A nanobody against a Mesorhizobium DUF2249 domain-containing protein

Target sequence: MGGKSPANFNEEQQDEPYDVRRLHAARKQSAIMSMFDGLEPGQTFSVILDFDPGRLMRQCEASFAGDLVWVCLEIGPPEWLIEIGKRETAR

Starting nanobody: QVQLVESGGGMVQPGGSLRLSCAASGFTLSRRAMSWVRRAPGKGPEWVSTIIGSEARTYYADSVKGRFTISRDNAKNTLYLQMNSLKPEDTALYYCARLVGIGARGRRYDHWGQGTQVTVSS

Predicted complex (target, then binder):
């Protein structure tokens, strides 16, 4: 827990955010969509973006018939941190 | 460098009120999702409340809903937790924390304050 949590806290380990800022602009959306398409319901991932996420959000909505998970944890500019995923299906 | 400093804890009788403060420095608080988390004696951490986004959407644990209010003052870069109708079960060390992940497996934070103690007893 690299200096982020009090010593007595038990937190489940989570992956580092997927940082697309270093990708070529033409590949950023497709890289994220590839990860999104691979998710099962109930799974999510975090991404770091350096562009307005509105178009990406619409693309995720269009590609998934169920309830989308979309939570903006850091508001840009210059960067956005978004939790993206698929809500677990009821029953 | 990111710092979070909680204050406003103390001793109060059941039914009383307290307002906790969390002064943030090193980042713009209104641009980050923020939570209050508490730890009662002998128990693990319990999520209390979260404030997210430019619209300041708020979320609460069932155990505090209707009694606690999370808010922020963007000019002072400070997060608040107004706690009303306090119960002995609310006795805990209260932390503010900066949220960097929300998933099916729980919440992840990258920075915490030192905590402020709230004690509710007769």
């Amino acid at each position: 827990m690299g200096g982020k949590s009090p010593a007595n806290f038990n937190e489940e380990q989570q992956d580092e955010p997927y940082d697309v800022r270093r990708l070529h602009a033409a590949r950023k959306q497709s890289a994220i969509m590839s990860m999104f398409d691979g998710l099962e319901p109930g799974q999510t991932f975090s991404v770091i973006l350096d562009f307005d996420p509105g178009r990406l959000m619409r693309q995720c909505e269009a590609s998934f018939a169920g309830d989308l998970v979309w939570v903006c944890l850091e508001i840009g500019p210059p960067e956005w941190l978004i939790e993206i995923g698929k809500r677990e299906t009821a029953r | 460098q990111v710092q979070l400093v909680e204050s406003g804890g103390g001793m109060v009788q059941p039914g009383g009120s307290l307002r906790l403060s969390c002064a943030a420095s090193g980042f713009t608080l209104s641009r980050r999702a923020m939570s209050w988390v508490r730890r009662a004696p002998g128990k693990g951490p319990e999520w209390v409340s979260t404030i997210i986004g430019s619209e300041a959407r708020t979320y609460y644990a069932d155990s505090v809903k209707g009694r606690f209010t999370i808010s922020r003052d963007n000019a002072k870069n400070t997060l608040y937790l107004q706690m009303n109708s306090l119960k002995p079960e609310d006795t805990a060390l209260y932390y503010c924390a900066r949220l960097v992940g929300i998933g099916a497996r729980g919440r992840r934070y990258d920075h915490w304050g030192q905590g402020t103690q709230v004690t509710v007893s007769s």

The site centres on the target strand from V71 to E74, the loop after it and neighbouring L81. The nanobody's CDR1 makes backbone hydrogen bonds to target L73 and I75, while CDR3 touches L73, L81, E12 and Q14. Framework residues meet the target's N-terminal segment at S5, P6 and F9. Numbering is sequential along each chain. All structures and outcomes here are computed, and none has been checked by experiment.

1. The swaps R32->Y in CDR1 and V100->T in CDR3 are together predicted to weaken binding greatly. In the starting design, R32 forms a salt bridge with target E74 and V100 rests against target L81. The mutant loses a positive charge, puts a hydroxyl beside a leucine and cannot be placed reliably on the target. Either swap could be responsible.

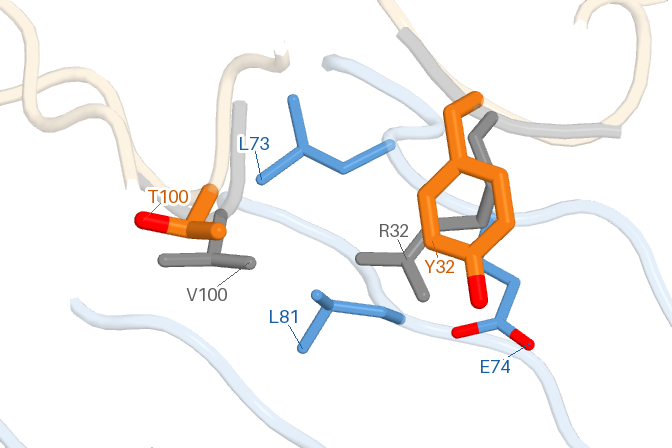
R32->Y and V100->T near target L73, E74 and L81, with old side chains gray, new ones orange and target residues blue. Throughout, dashed lines are the polar contacts of just the one model drawn; only those that persist from model to model count as bonds in the text.

2. G106->Q with D110->Y, both in CDR3, is predicted to destabilize the complex severely. The original residues only graze target Q14 and K4, respectively, so lost contacts hardly explain why no dependable binding mode emerges. The larger side chains may disturb the loop's shape.

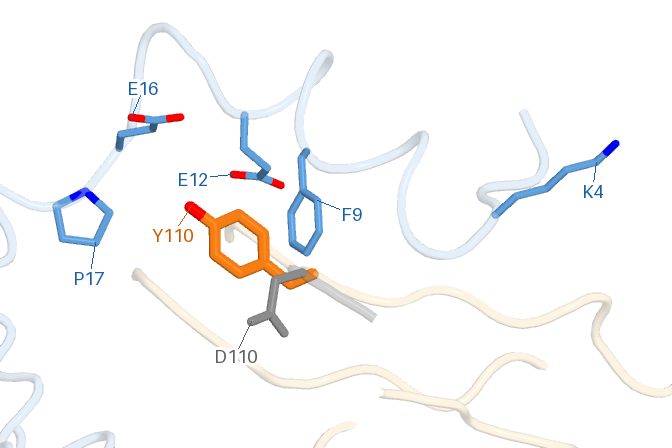
D110->Y with target K4, F9, E12, E16 and P17.

3. With R32->Y alone, the nanobody is predicted to bind far worse than the start, and its placement is uncertain. This swap is therefore enough to account for mutant 1. Tyrosine offers bulk but no charge to pair with target E74, which suggests that the salt bridge matters.

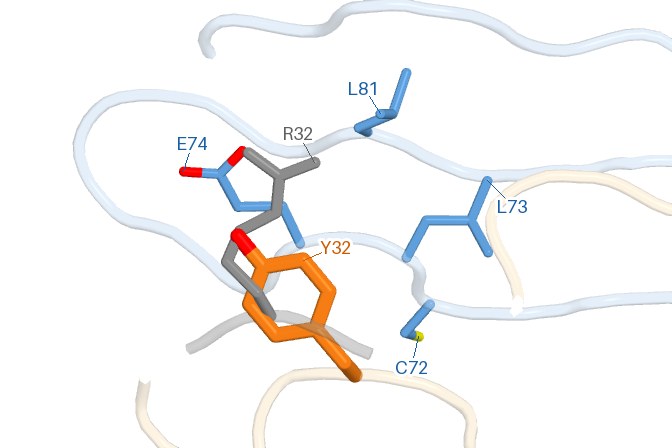
R32->Y beside target C72, L73, E74 and L81.

4. R31->T in CDR1 is predicted to weaken binding sharply. R31 lies against target I75, pairs with it backbone to backbone and hydrogen-bonds to the backbone of target P77. A short, branched threonine probably cannot cover that loop, though there is no trustworthy model of its contacts.

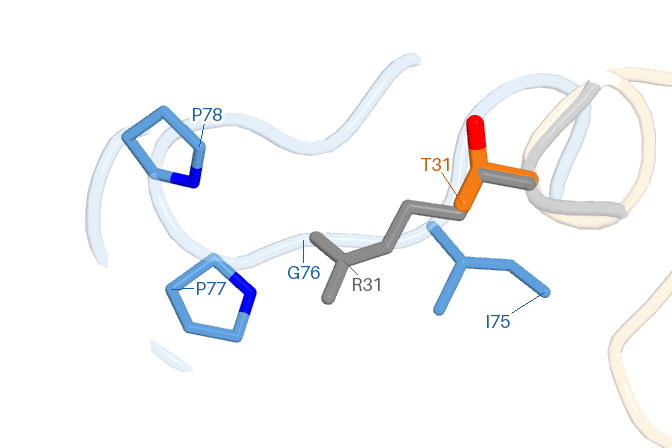
R31->T laid onto the earlier pose, beside target I75, G76, P77 and P78.

5. Combining I52->L in CDR2 with R108->H in CDR3 is predicted to destabilize the complex greatly. I52 touches target V71 and R108 touches target Q14. One swap moves a hydrophobic branch, and the other gives up reach and most of a charge. The mutant has no well-defined position, and the two effects cannot be separated.

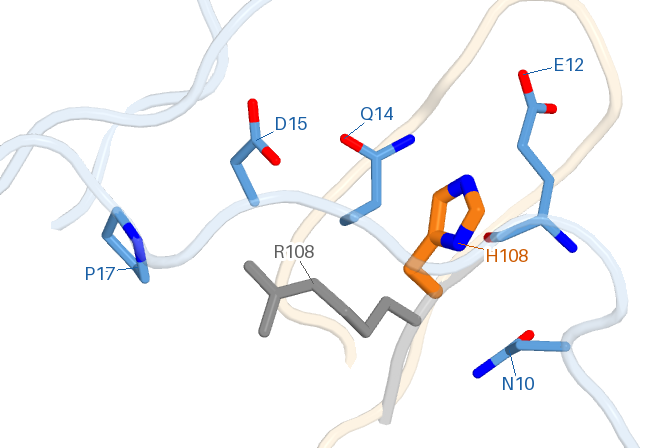
R108->H with target N10, E12, Q14, D15 and P17.

6. G103->L in CDR3 is predicted to strengthen binding. Where glycine only brushes the target, leucine lies against V69, W70, V71 and E83, with a backbone hydrogen bond to E83. The nanobody shifts: its V100 meets target P17, and V100 and I102 gain backbone hydrogen bonds to target S46 and E83, respectively. Binder I52, L99 and R105 give up their packing against target V71, L73 and E12. Covering nonpolar strand surface and seating CDR3 more closely apparently outweigh those losses. This becomes the best design so far.

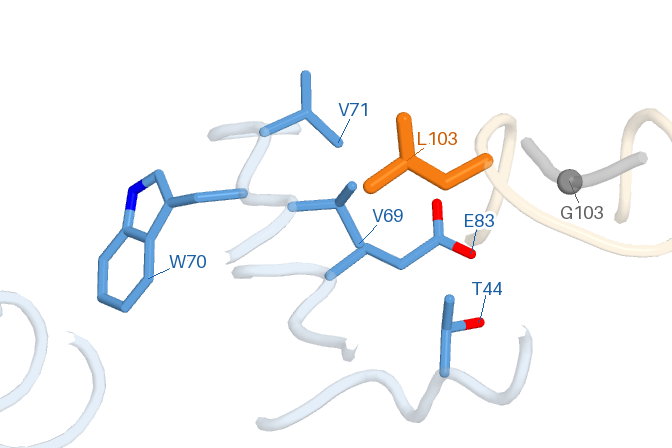
G103->L with target T44, V69, W70, V71 and E83, the old binder laid onto the new pose.

7. On that background, V100->L is predicted to leave binding about the same. Leucine keeps the contact with target P17 and the backbone hydrogen bond to S46 but loses L81. The extra carbon brings no evident benefit here, so valine stays.

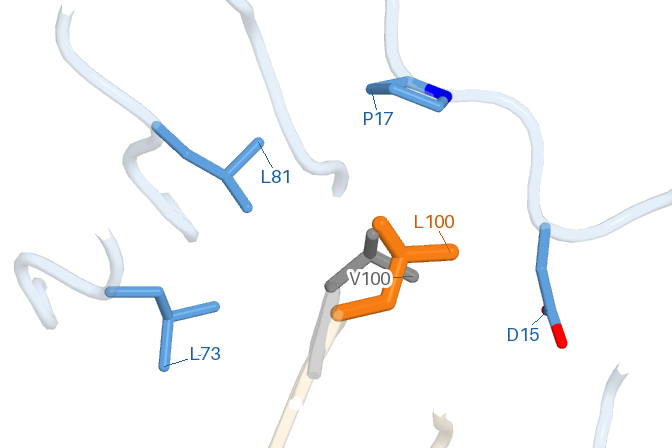
V100->L among target D15, P17, L73 and L81.

8. R31->T, now made alongside L103, is again predicted to weaken binding greatly, leaving no reliable placement. In the best design so far, R31's only steady contact is its backbone hydrogen bond with target I75. Threonine could in principle make that too, so the contacts alone do not explain the loss.

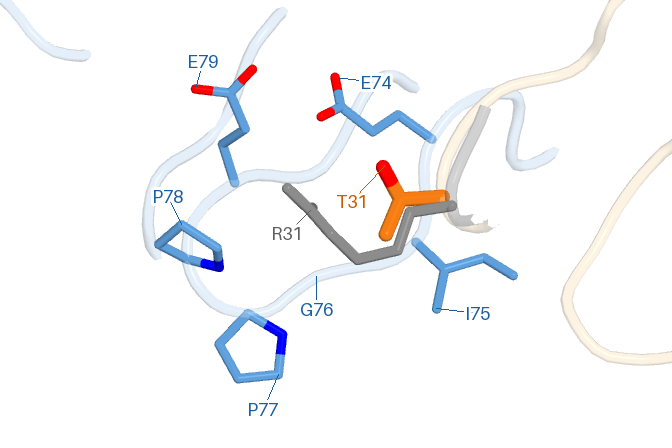
R31->T laid onto the earlier pose, along target E74 to E79.

9. The D110->G mutant is predicted to bind much worse, and no convincing complex forms in the model. D110 has no persistent target contact to lose, so the cause is probably indirect. The aspartate may support the base of CDR3, which glycine would loosen.

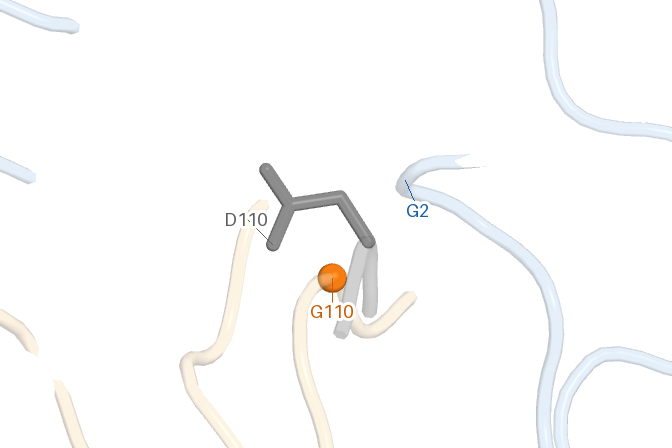
D110->G with target G2.

10. R31->N is predicted to destabilize the complex severely. The arginine's backbone pairs with target I75, whereas the mutant's contacts cannot be assigned with confidence. Asparagine lacks threonine's beta branch yet fares similarly, pointing to arginine's length or charge as the useful property.

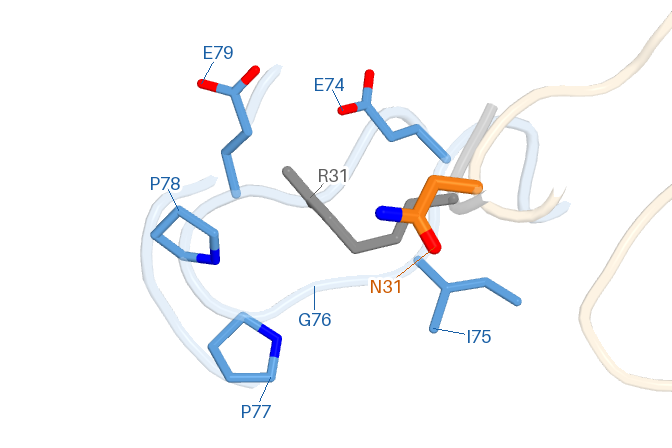
R31->N along target E74 to E79.

11. A104->F in CDR3 is predicted to strengthen binding greatly. Alanine reaches only target T44, while the phenyl ring also covers G42, V69, G85 and K86. Glycines leave the backbone accessible, which plausibly suits a flat ring. Next door, binder L103 trades target W70 for T44 and I84. F104 joins L103 in the best design so far.

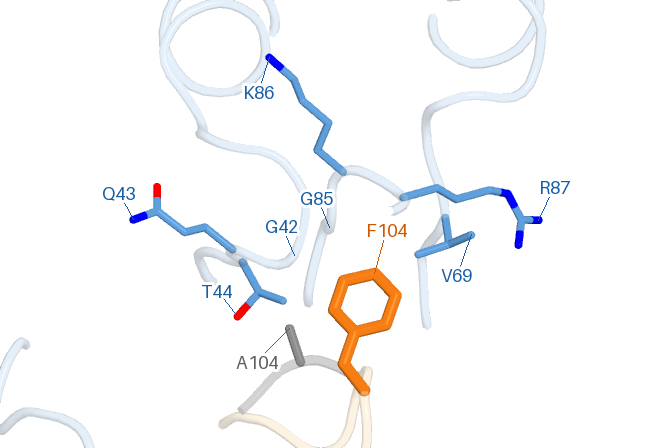
A104->F with target G42, T44, V69, G85 and K86, the old binder laid onto the new pose.

12. Together, V100->L and G106->T are predicted to stabilize the complex further. Valine's packing here is limited to target P17, but leucine also reaches D15, E16, S46 and L81, keeping the backbone hydrogen bond to S46. Position 106 makes no lasting contact before or after. The contacts point to leucine, perhaps better placed now that F104 is present, but it was neutral in mutant 7 and threonine could be shaping the loop. Neither can take sole credit, and both are carried forward.

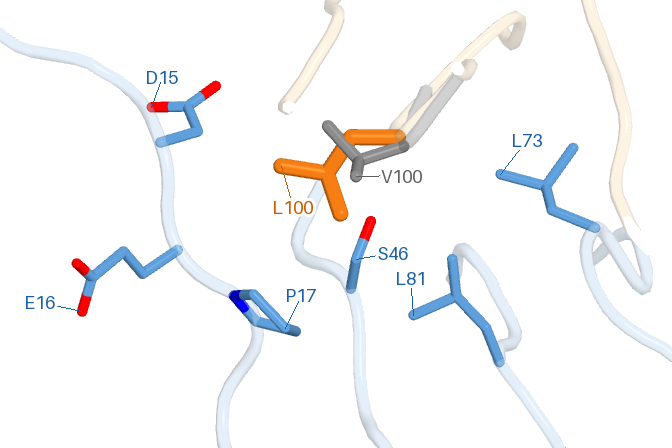
V100->L among target D15, E16, P17, S46, L73 and L81.

13. With F104->Q, the nanobody is predicted to bind worse. Glutamine touches target T44 and hydrogen-bonds to it, but gives up the ring's contacts with G42, V69, G85, K86 and R87. Binder L103 returns from target T44 and I84 to W70, and binder R108 loses a hydrogen bond to T44. The new polar bond seems a poor exchange for broad coverage.

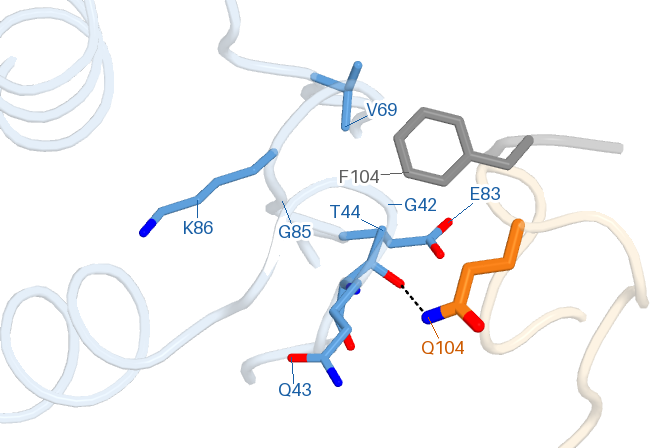
F104->Q near target G42, T44, V69, G85 and K86.

14. R32->I in CDR1 plus H111->A in CDR3 is predicted to weaken binding drastically, with no clear docking position. R32 forms the salt bridge with target E74 and also leans on L81, while H111 merely skims target G3. Losing the charge is the likelier cause, given mutant 3, but H111->A is not tested alone.

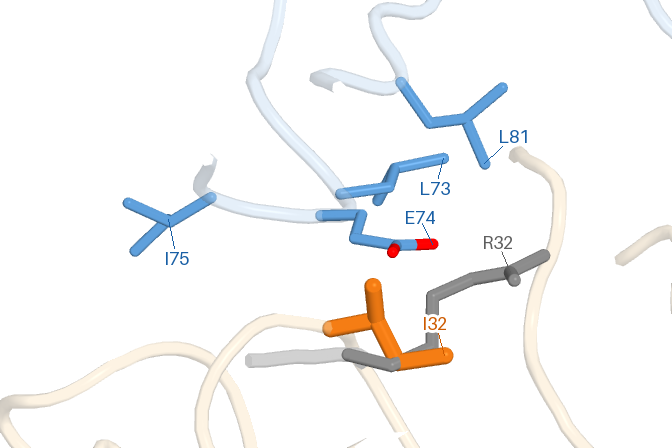
R32->I laid onto the earlier pose, beside target L73, E74, I75 and L81.

15. The mutant carrying L103->G and F104->E is predicted to bind far worse. Glycine retains the backbone hydrogen bond to target E83 but none of leucine's packing. Glutamate gains a salt bridge with target R87, yet touches only that residue and G42. Binder R32 also loses target L81, and binder L100 packs less widely. The ion pair apparently cannot replace the combined nonpolar surface.

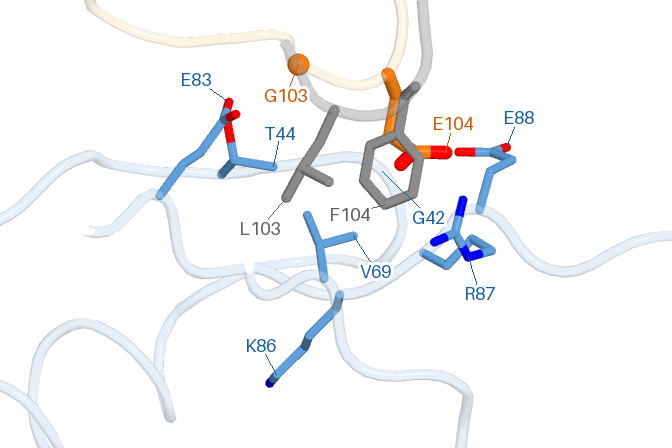
L103->G and F104->E with target G42, T44, V69, E83, K86 and R87.

16. R31->Y with A33->W, both in CDR1, is predicted to destabilize the complex greatly. R31 and A33 hold target I75 and L73, respectively, through backbone hydrogen bonds and close packing, and R31 also bonds to P77. The mutant yields no credible arrangement. Tryptophan may crowd the strand pairing, although losing R31 could be sufficient.

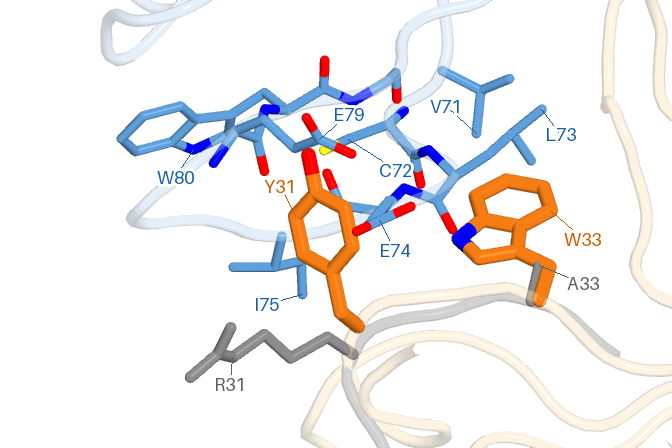
R31->Y and A33->W laid onto the earlier pose, near target V71 to I75 and E79 to L81.

The best design overall is mutant 12, carrying V100->L, G103->L, A104->F and G106->T. It is predicted to bind far better than the start, with a confidently modelled interface.

Final nanobody: QVQLVESGGGMVQPGGSLRLSCAASGFTLSRRAMSWVRRAPGKGPEWVSTIIGSEARTYYADSVKGRFTISRDNAKNTLYLQMNSLKPEDTALYYCARLLGILFRTRRYDHWGQGTQVTVSS

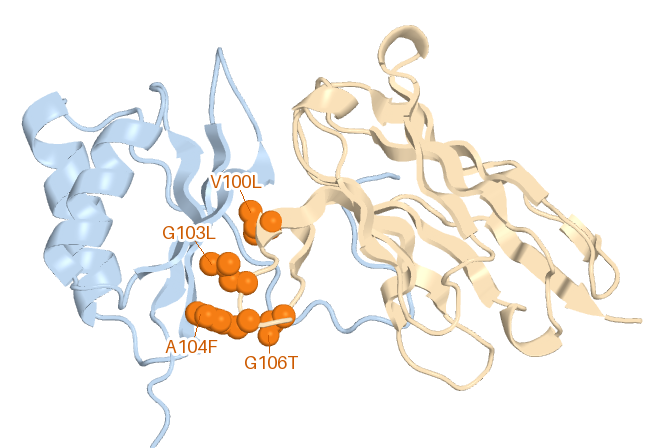
The final complex, with the target pale blue, the binder pale orange and side chains that differ from the start as orange spheres.

Against this target, the predictions favor a binder that pairs its CDR1 backbone with target L73 and I75 and lays hydrophobic CDR3 side chains across the strands. In CDR1, that means arginine at 31, arginine at 32 facing target E74, and probably a small residue at 33. In CDR3, the clearest gains come from leucine at 103 over target V69 and V71, and phenylalanine at 104 over target G42, T44 and G85. L100 and T106 are favored as a pair. In the final model, binder R108 adds salt bridges to target D15 and E83, and framework residues including W112 hold the target's N-terminal segment. The predictions argue against replacing the CDR1 arginines, trading the nonpolar bulk at 103 and 104 for polar bonds, or treating binder D110 as dispensable because it makes so little contact.